Side-chain changes in an antibody Fv designed against a Rap1a domain protein

The target is a Rap1a immunity protein domain-containing protein from Betaproteobacteria.

Target sequence: MKLFRIIPLIIGAVLLSQANAFAQSDLPKNDASTAALVELCKNLNDTDAQNFCFGFGEGVYQTYLANRNAKQKPSICFSSEAGTREVILQEFLAWNQSNPQFNQERAAKTLVRFFEARYPCK

Starting Fv, with heavy chain (HC) and light chain (LC) each numbered sequentially: VH: QVQLQQSGDDLVKPGASVKLSCKASGYTFTDYAMDWIKQRPGQGLEWIGRIDPKNGEIYYNEIFKGKATLTVDISSSTAYIQLSSLSSEDSAVYFCARRGEKTPNPAYWGQGTSVTVSS VL: DIQMTQSPASLSASVGETVTITCRTSGDISVFLAWYQQKQGKSPQLLVYNTNILADGVPSRFSGSGSVTQYTLKISSLQPEDFGNYYCQHTNRSPYTFGGGTKVEIK

Here is the predicted structure of the unmutated complex.
Amino acid sequence: MKLFRIIPLIIGAVLLSQANAFAQSDLPKNDASTAALVELCKNLNDTDAQNFCFGFGEGVYQTYLANRNAKQKPSICFSSEAGTREVILQEFLAWNQSNPQFNQERAAKTLVRFFEARYPCK
Amino acid sequence: QVQLQQSGDDLVKPGASVKLSCKASGYTFTDYAMDWIKQRPGQGLEWIGRIDPKNGEIYYNEIFKGKATLTVDISSSTAYIQLSSLSSEDSAVYFCARRGEKTPNPAYWGQGTSVTVSS
Amino acid sequence: DIQMTQSPASLSASVGETVTITCRTSGDISVFLAWYQQKQGKSPQLLVYNTNILADGVPSRFSGSGSVTQYTLKISSLQPEDFGNYYCQHTNRSPYTFGGGTKVEIK
Repeated sequence: MKLFRIIPLIIGAVLLSQANAFAQSDLPKNDASTAALVELCKNLNDTDAQNFCFGFGEGVYQTYLANRNAKQKPSICFSSEAGTREVILQEFLAWNQSNPQFNQERAAKTLVRFFEARYPCK
Repeated sequence: QVQLQQSGDDLVKPGASVKLSCKASGYTFTDYAMDWIKQRPGQGLEWIGRIDPKNGEIYYNEIFKGKATLTVDISSSTAYIQLSSLSSEDSAVYFCARRGEKTPNPAYWGQGTSVTVSS
Repeated sequence: DIQMTQSPASLSASVGETVTITCRTSGDISVFLAWYQQKQGKSPQLLVYNTNILADGVPSRFSGSGSVTQYTLKISSLQPEDFGNYYCQHTNRSPYTFGGGTKVEIK
């Protein structure tokens, strides 16, 4: 069993590390788009790509938290039913297949949209 | 290897209660929620509920609230379902199942425990 | 609660045939649908999750598709071990209900 299955708390540091360690052939042509992120994240055999995917997703979520108004109702609520990062990544990839209209949008925006669709607040 | 060993079959009288067990091994018990599923003879599968052993949080199918009570004993890595006020409609095989590593869906199943309610 | 309607309730097929099983949902489950196989007297086994992802060890003759409210399991080139019951399940929101099942029998 690989130790990378549960790394919820060090995404920001992983993002910075992965930016410096990018394999040039794995860089998406439009690295801001949903399609580019999805292409990279599908590379399940590439540990660097997987770490980037997990770090990017955590970074998006932490940015949402940092910028939300704490006095307003949140739009994303992870429950104890939320799986590991591996589960969430597979859900995002499956959800994206049925939502290709977002492929040309900014990946961070699409991830927030996915989190809101899959993990809404009551 | 993940294993879920369920308790032996029960023959019970109407109106009684029964408590079924599911002993987990081969993984860290508190890392994965446990589902319970009912299957009446010759019928399909009915999802009863899910219990998270880490925090004791339970999600019931509403039709089983008041019928089923889910609990865990972390020290023995065992999940339980108690069925109350038994009637003939409760005669079924009861499965415990743990989700997969990459899916919230039940991927590892116990062998099932048959409960027969007869007068 | 989301109701899961499977069709057909049963079908007969020969080894080597291709069969298709459909699951319709009463509400949008996005793509969070799984398929299970249950052989007589055995526990269910997960075949497919998230619509089209094969569980570990599941042969590639199984495939899933669909979205929103209509989902399909396809079994290409049926083998003797594929006869049994098949169930869909959603994990969109609790309760995580199952379909009524489809029995696949040898012709």

All structures and outcomes described here are computed predictions, not laboratory measurements.

Trial 1. Changing HC glutamate 101 to glutamine and HC lysine 102 to tyrosine greatly reduces predicted binding relative to the starting design, which serves as the reference until a variant surpasses it. In CDR-H3, HC Glu101 originally grazes target Thr84 and Val87, while HC Lys102 lies against target Gln90. The variant cannot be placed reliably on the target, and the effects of its two changes cannot be separated.

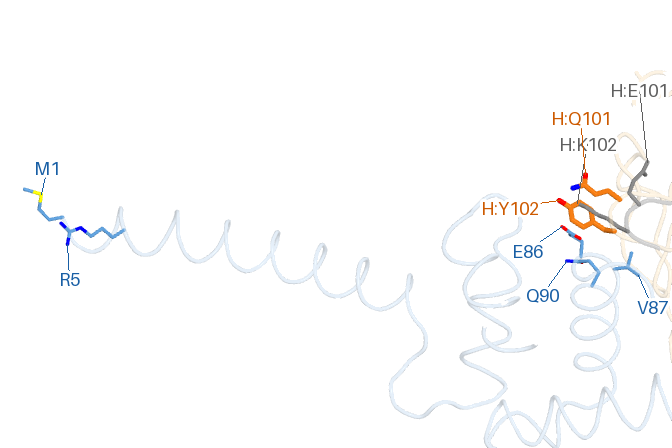
HC glutamate 101 to glutamine and HC lysine 102 to tyrosine, with old side chains in gray, new ones in orange and target residues, including Glu86, Val87 and Gln90, in blue. Here and below, any dashes link polar atoms that lie close in one sampled model; the description keeps to bonds found in a majority of the models.

Trial 2. With HC tyrosine 59 changed to histidine and LC asparagine 92 to aspartate, predicted affinity falls sharply. In the reference, HC Tyr59 of CDR-H2 hydrogen-bonds to Ser80 and rests against Glu81 in a target loop, and the backbone of LC Asn92 in CDR-L3 bonds to target Arg118. No dependable complex emerges, and either the smaller ring or the added charge could be responsible.

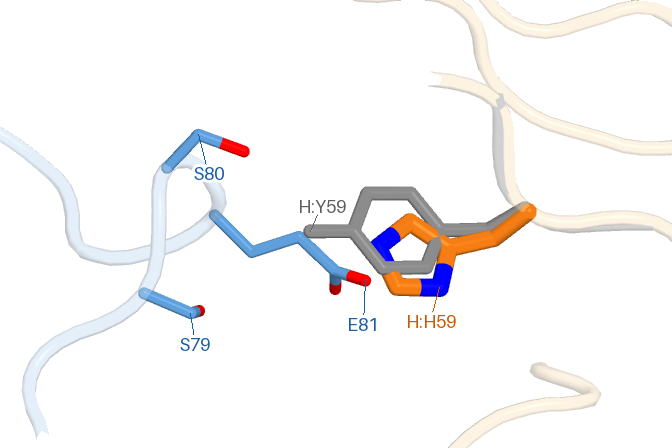
HC tyrosine 59 to histidine, overlaid on the reference pose beside target Ser79, Ser80 and Glu81.

Trial 3. The variant combining HC arginine 50 to phenylalanine with LC asparagine 92 to aspartate is predicted to be a far weaker binder than the reference. HC Arg50, in CDR-H2, originally brushes target Glu81, so its removal may cost a charge attraction. Aspartate might seem suited to target Arg118, but the existing bond there uses the LC backbone. The variant's position is uncertain, and neither change is isolated.

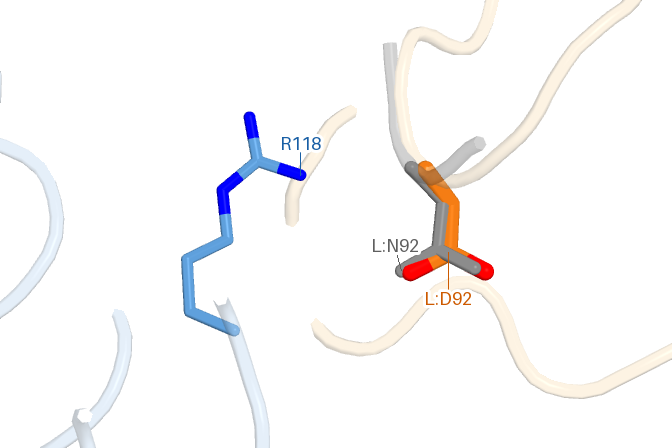
LC asparagine 92 to aspartate, overlaid on the reference pose beside target Arg118.

Trial 4. The LC serine 30 to asparagine variant shows reduced predicted binding. This CDR-L1 serine makes only marginal contact with target Trp95, yet with the larger amide the Fv has no well-defined placement. So slight a contact does not explain the loss.

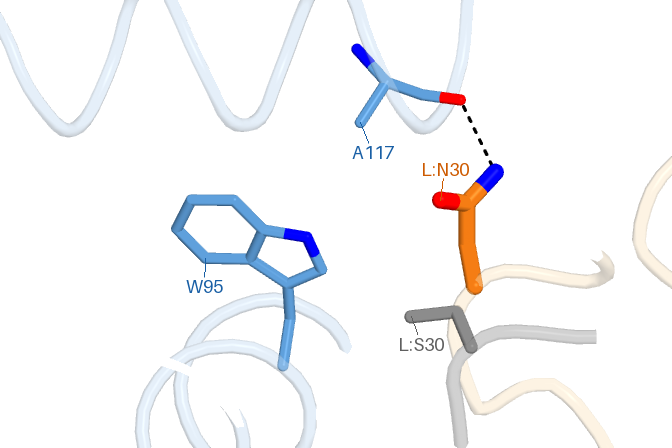
LC serine 30 to asparagine, with target Trp95 and Ala117.

Trial 5. Changing LC tyrosine 96 to tryptophan sends computed affinity steeply down. The CDR-L3 tyrosine hydrogen-bonds to target Glu81, whereas the variant yields no trustworthy complex. Tryptophan is bulkier and lacks the hydroxyl, so it probably cannot present a donor to the carboxylate in the same geometry.

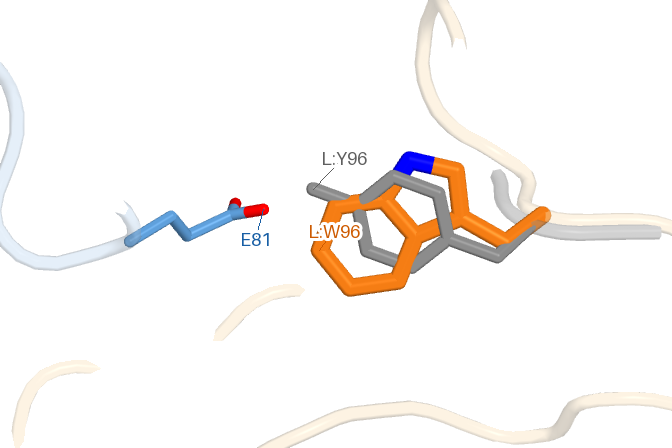
LC tyrosine 96 to tryptophan, overlaid on the reference pose beside target Glu81.

Trial 6. Set against the reference, the variant with HC arginine 99 to glutamine and LC asparagine 92 to alanine is expected to bind much more weakly. HC Arg99 of CDR-H3 skims target Gly83, Thr84 and Val87 in the reference, but the variant's contacts are unresolved. Alanine could in principle keep the backbone bond to target Arg118, so lost charge or altered loop shape may be involved.

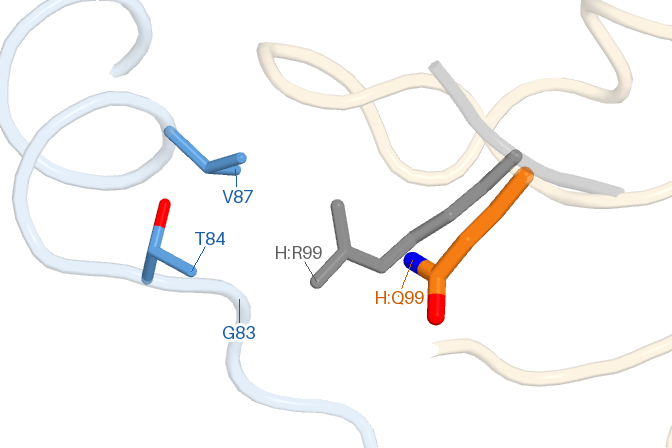
HC arginine 99 to glutamine, overlaid on the reference pose beside target Gly83, Thr84 and Val87.

Trial 7. The HC tyrosine 59 to asparagine variant shows greatly reduced binding in the prediction. Tyrosine's contacts with target Ser80 and Glu81 give way to an uncertain arrangement. Asparagine can form hydrogen bonds, but it probably lacks the reach and flat surface needed to engage both residues.

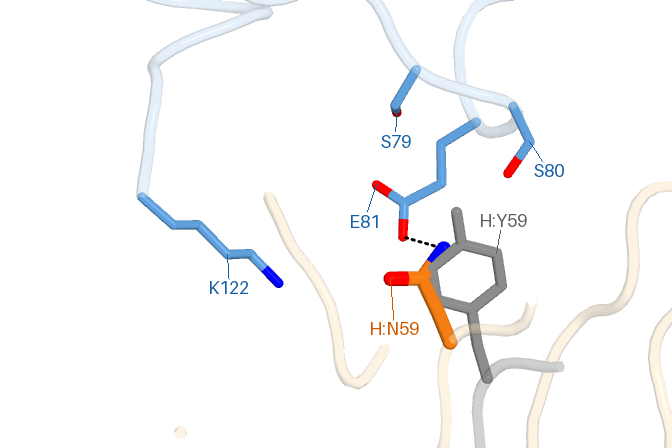
HC tyrosine 59 to asparagine, with target Ser79, Ser80, Glu81 and Lys122.

Trial 8. With HC lysine 102 changed to leucine, predicted affinity rises. Lysine lies against target Gln90, whereas leucine also meets Glu86, one helical turn away. Its branched, nonpolar side chain plausibly fits the methylene groups of both residues, which would explain why a positive charge is dispensable even beside a glutamate. This variant becomes the reference.

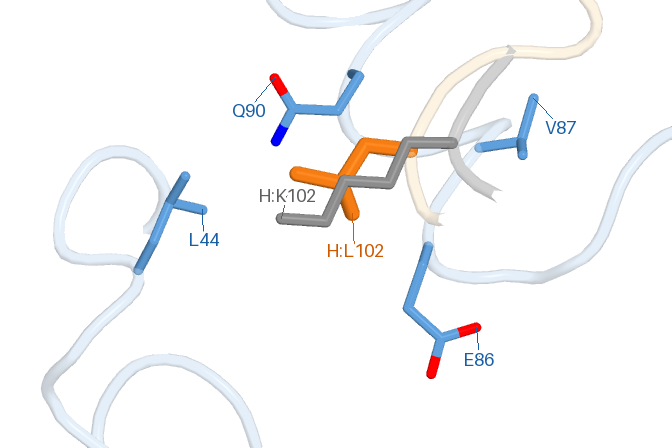
HC lysine 102 to leucine, with target Leu44, Glu86, Val87 and Gln90.

Trial 9. The LC serine 30 to glutamine variant is modelled as roughly equivalent to the reference in binding. In place of serine's faint contact with target Trp95, glutamine rests on target Ala117 and hydrogen-bonds to its backbone. The cost of ordering and desolvating a flexible side chain may offset these contacts. Serine is retained.

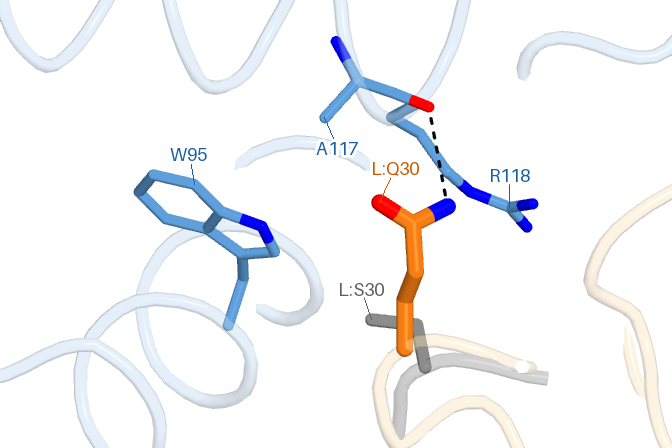
LC serine 30 to glutamine, with target Trp95, Ala117 and Arg118.

Trial 10. The HC tyrosine 59 to arginine variant shows a large loss of predicted binding. In the reference, tyrosine lies across target Ser80 and Glu81, bonding to the former and to the backbone of the latter. Arginine gives no reliable placement, suggesting that length and a complementary charge cannot replace the rigid phenol ring.

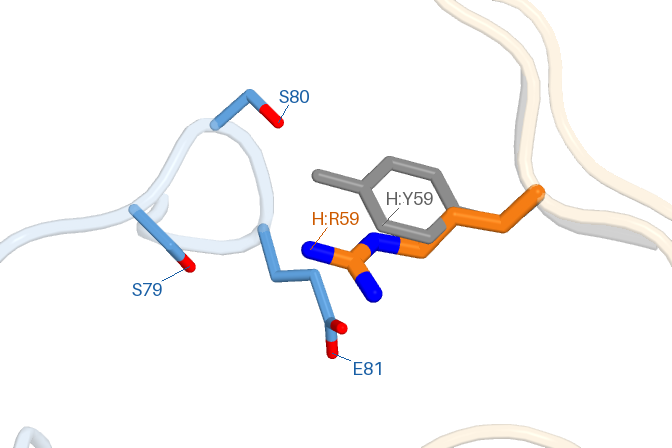
HC tyrosine 59 to arginine, overlaid on the reference pose beside target Ser79, Ser80 and Glu81.

Trial 11. Changing HC proline 104 to isoleucine sends computed affinity steeply up. The CDR-H3 proline sits against target Val87, while isoleucine makes only light contact with target Glu81, Gly83, Val87, Glu91 and Arg118. These contacts hardly account for so large a gain, and release of proline's backbone constraint may let the loop settle more favorably. The variant becomes the reference.

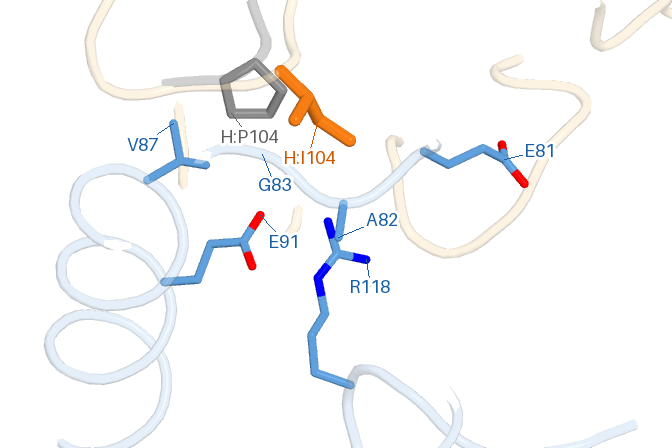
HC proline 104 to isoleucine, with target Glu81, Gly83, Val87, Glu91 and Arg118.

Trial 12. Compared with the reference, the LC serine 94 to leucine variant is predicted to be a far weaker binder. The CDR-L3 serine only grazes target Glu81, whereas leucine presses against it. The closer contact is probably unfavorable because it shields a carboxylate from water without supplying a hydrogen bond.

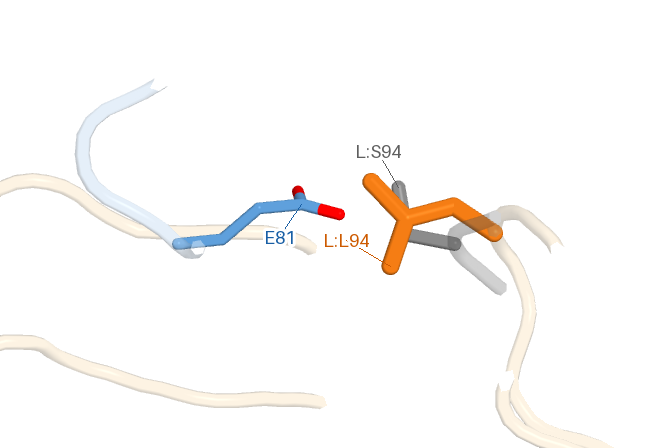
LC serine 94 to leucine, with target Glu81.

Trial 13. The LC asparagine 52 to threonine variant shows essentially unchanged predicted binding. The hydrogen bond from this CDR-L2 position to target Gln97 dwindles to a glancing contact. That bond therefore seems to contribute little, perhaps because water substitutes readily. Asparagine is retained.

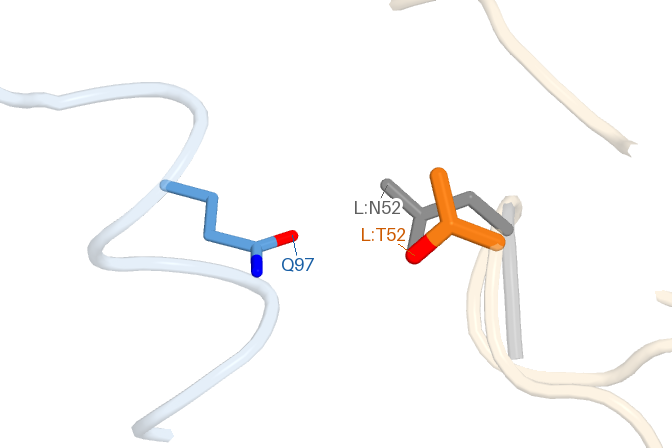
LC asparagine 52 to threonine, with target Gln97.

Trial 14. With HC alanine 33 changed to glycine and HC glutamate 57 to aspartate, predicted affinity rises. HC position 33, in CDR-H1, has no persistent target contact before or after. In CDR-H2, HC Asp57 keeps the hydrogen bond to target Ser80 and now also nestles against it. The shorter acid may fit more closely, although an indirect effect of glycine cannot be excluded. Both changes enter the reference.

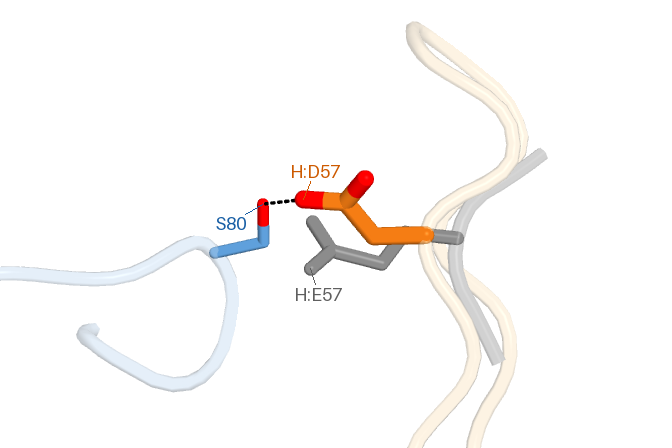
HC glutamate 57 to aspartate, with target Ser80.

Trial 15. The variant pairing HC tyrosine 59 to glutamine with LC phenylalanine 32 to aspartate is expected to bind far more weakly than the reference. HC Tyr59 originally covers target Ser80 and Glu81, and LC Phe32 of CDR-L1 lies against target Glu91 and Arg118. Without the two rings, no credible complex is obtained. Lost packing and repulsion between aspartate and target Glu91 are both plausible causes.

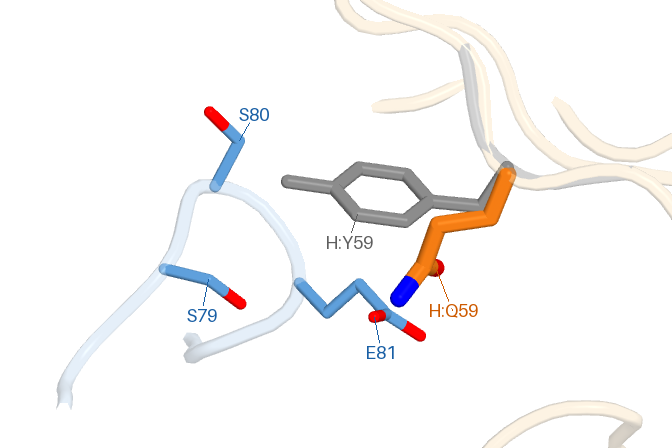
HC tyrosine 59 to glutamine, overlaid on the reference pose beside target Ser79, Ser80 and Glu81.

Trial 16. The variant with HC asparagine 55 to serine and LC isoleucine 53 to threonine shows improved predicted binding. In CDR-H2, the hydrogen bond from HC Asn55 to target Ser80 gives way to a slight contact, while LC position 53, in CDR-L2, has no lasting target contact in either form. The contacts do not explain the gain, and neither change can be credited alone. Both are carried forward.

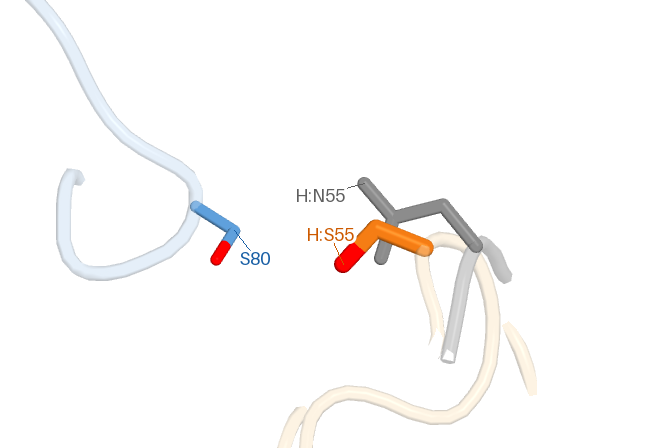
HC asparagine 55 to serine, with target Ser80.

The best design overall is that of trial 16, which differs from the start by HC Gly33, Ser55, Asp57, Leu102 and Ile104 and LC Thr53. Its interface is modelled with confidence, and its predicted binding is far better than that of the starting Fv.

Final sequence: VH: QVQLQQSGDDLVKPGASVKLSCKASGYTFTDYGMDWIKQRPGQGLEWIGRIDPKSGDIYYNEIFKGKATLTVDISSSTAYIQLSSLSSEDSAVYFCARRGELTINPAYWGQGTSVTVSS VL: DIQMTQSPASLSASVGETVTITCRTSGDISVFLAWYQQKQGKSPQLLVYNTNTLADGVPSRFSGSGSVTQYTLKISSLQPEDFGNYYCQHTNRSPYTFGGGTKVEIK

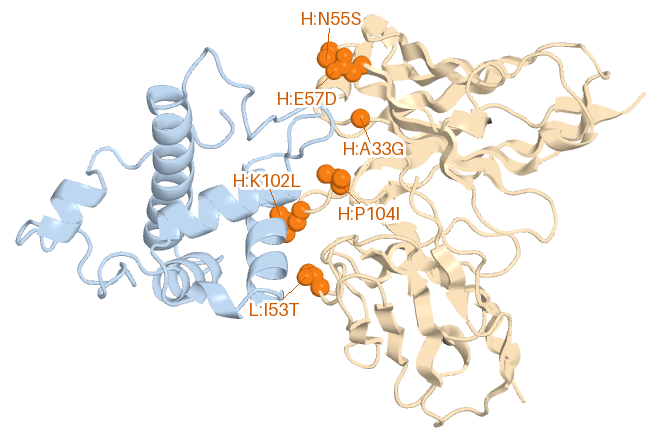
The whole final complex, with the target in pale blue, the Fv in pale orange and side chains that differ from the start as orange spheres.

The predictions favor a binder that meets the target loop at Ser80 and Glu81 with well-placed polar groups. HC Asp52 and Asp57 lie against target Ser80, the hydroxyl-bearing LC Ser94 and Tyr96 hydrogen-bond to target Glu81, and HC Tyr59 spans both residues. On the target's helices, nonpolar side chains are favored, with HC Leu102 against Glu86 and Gln90, HC Ile104 near Val87, and the ring of LC Phe32 against Glu91 and Arg118. The backbones of LC Thr91 and Asn92 also hold target Arg118, while LC Val31 and Asn50, neither of them varied, cover target Ala94.

The predictions disfavor asparagine or arginine at HC position 59, leucine at LC position 94, tryptophan at LC position 96 and asparagine at LC position 30. Replacing HC Arg50, Arg99 or Glu101, or LC Phe32 or Asn92, also warrants caution, as does tyrosine at HC position 102, although that evidence comes only from paired changes. By contrast, gaining a hydrogen bond with LC Gln30 or losing one with LC Thr52 makes little difference to expected binding.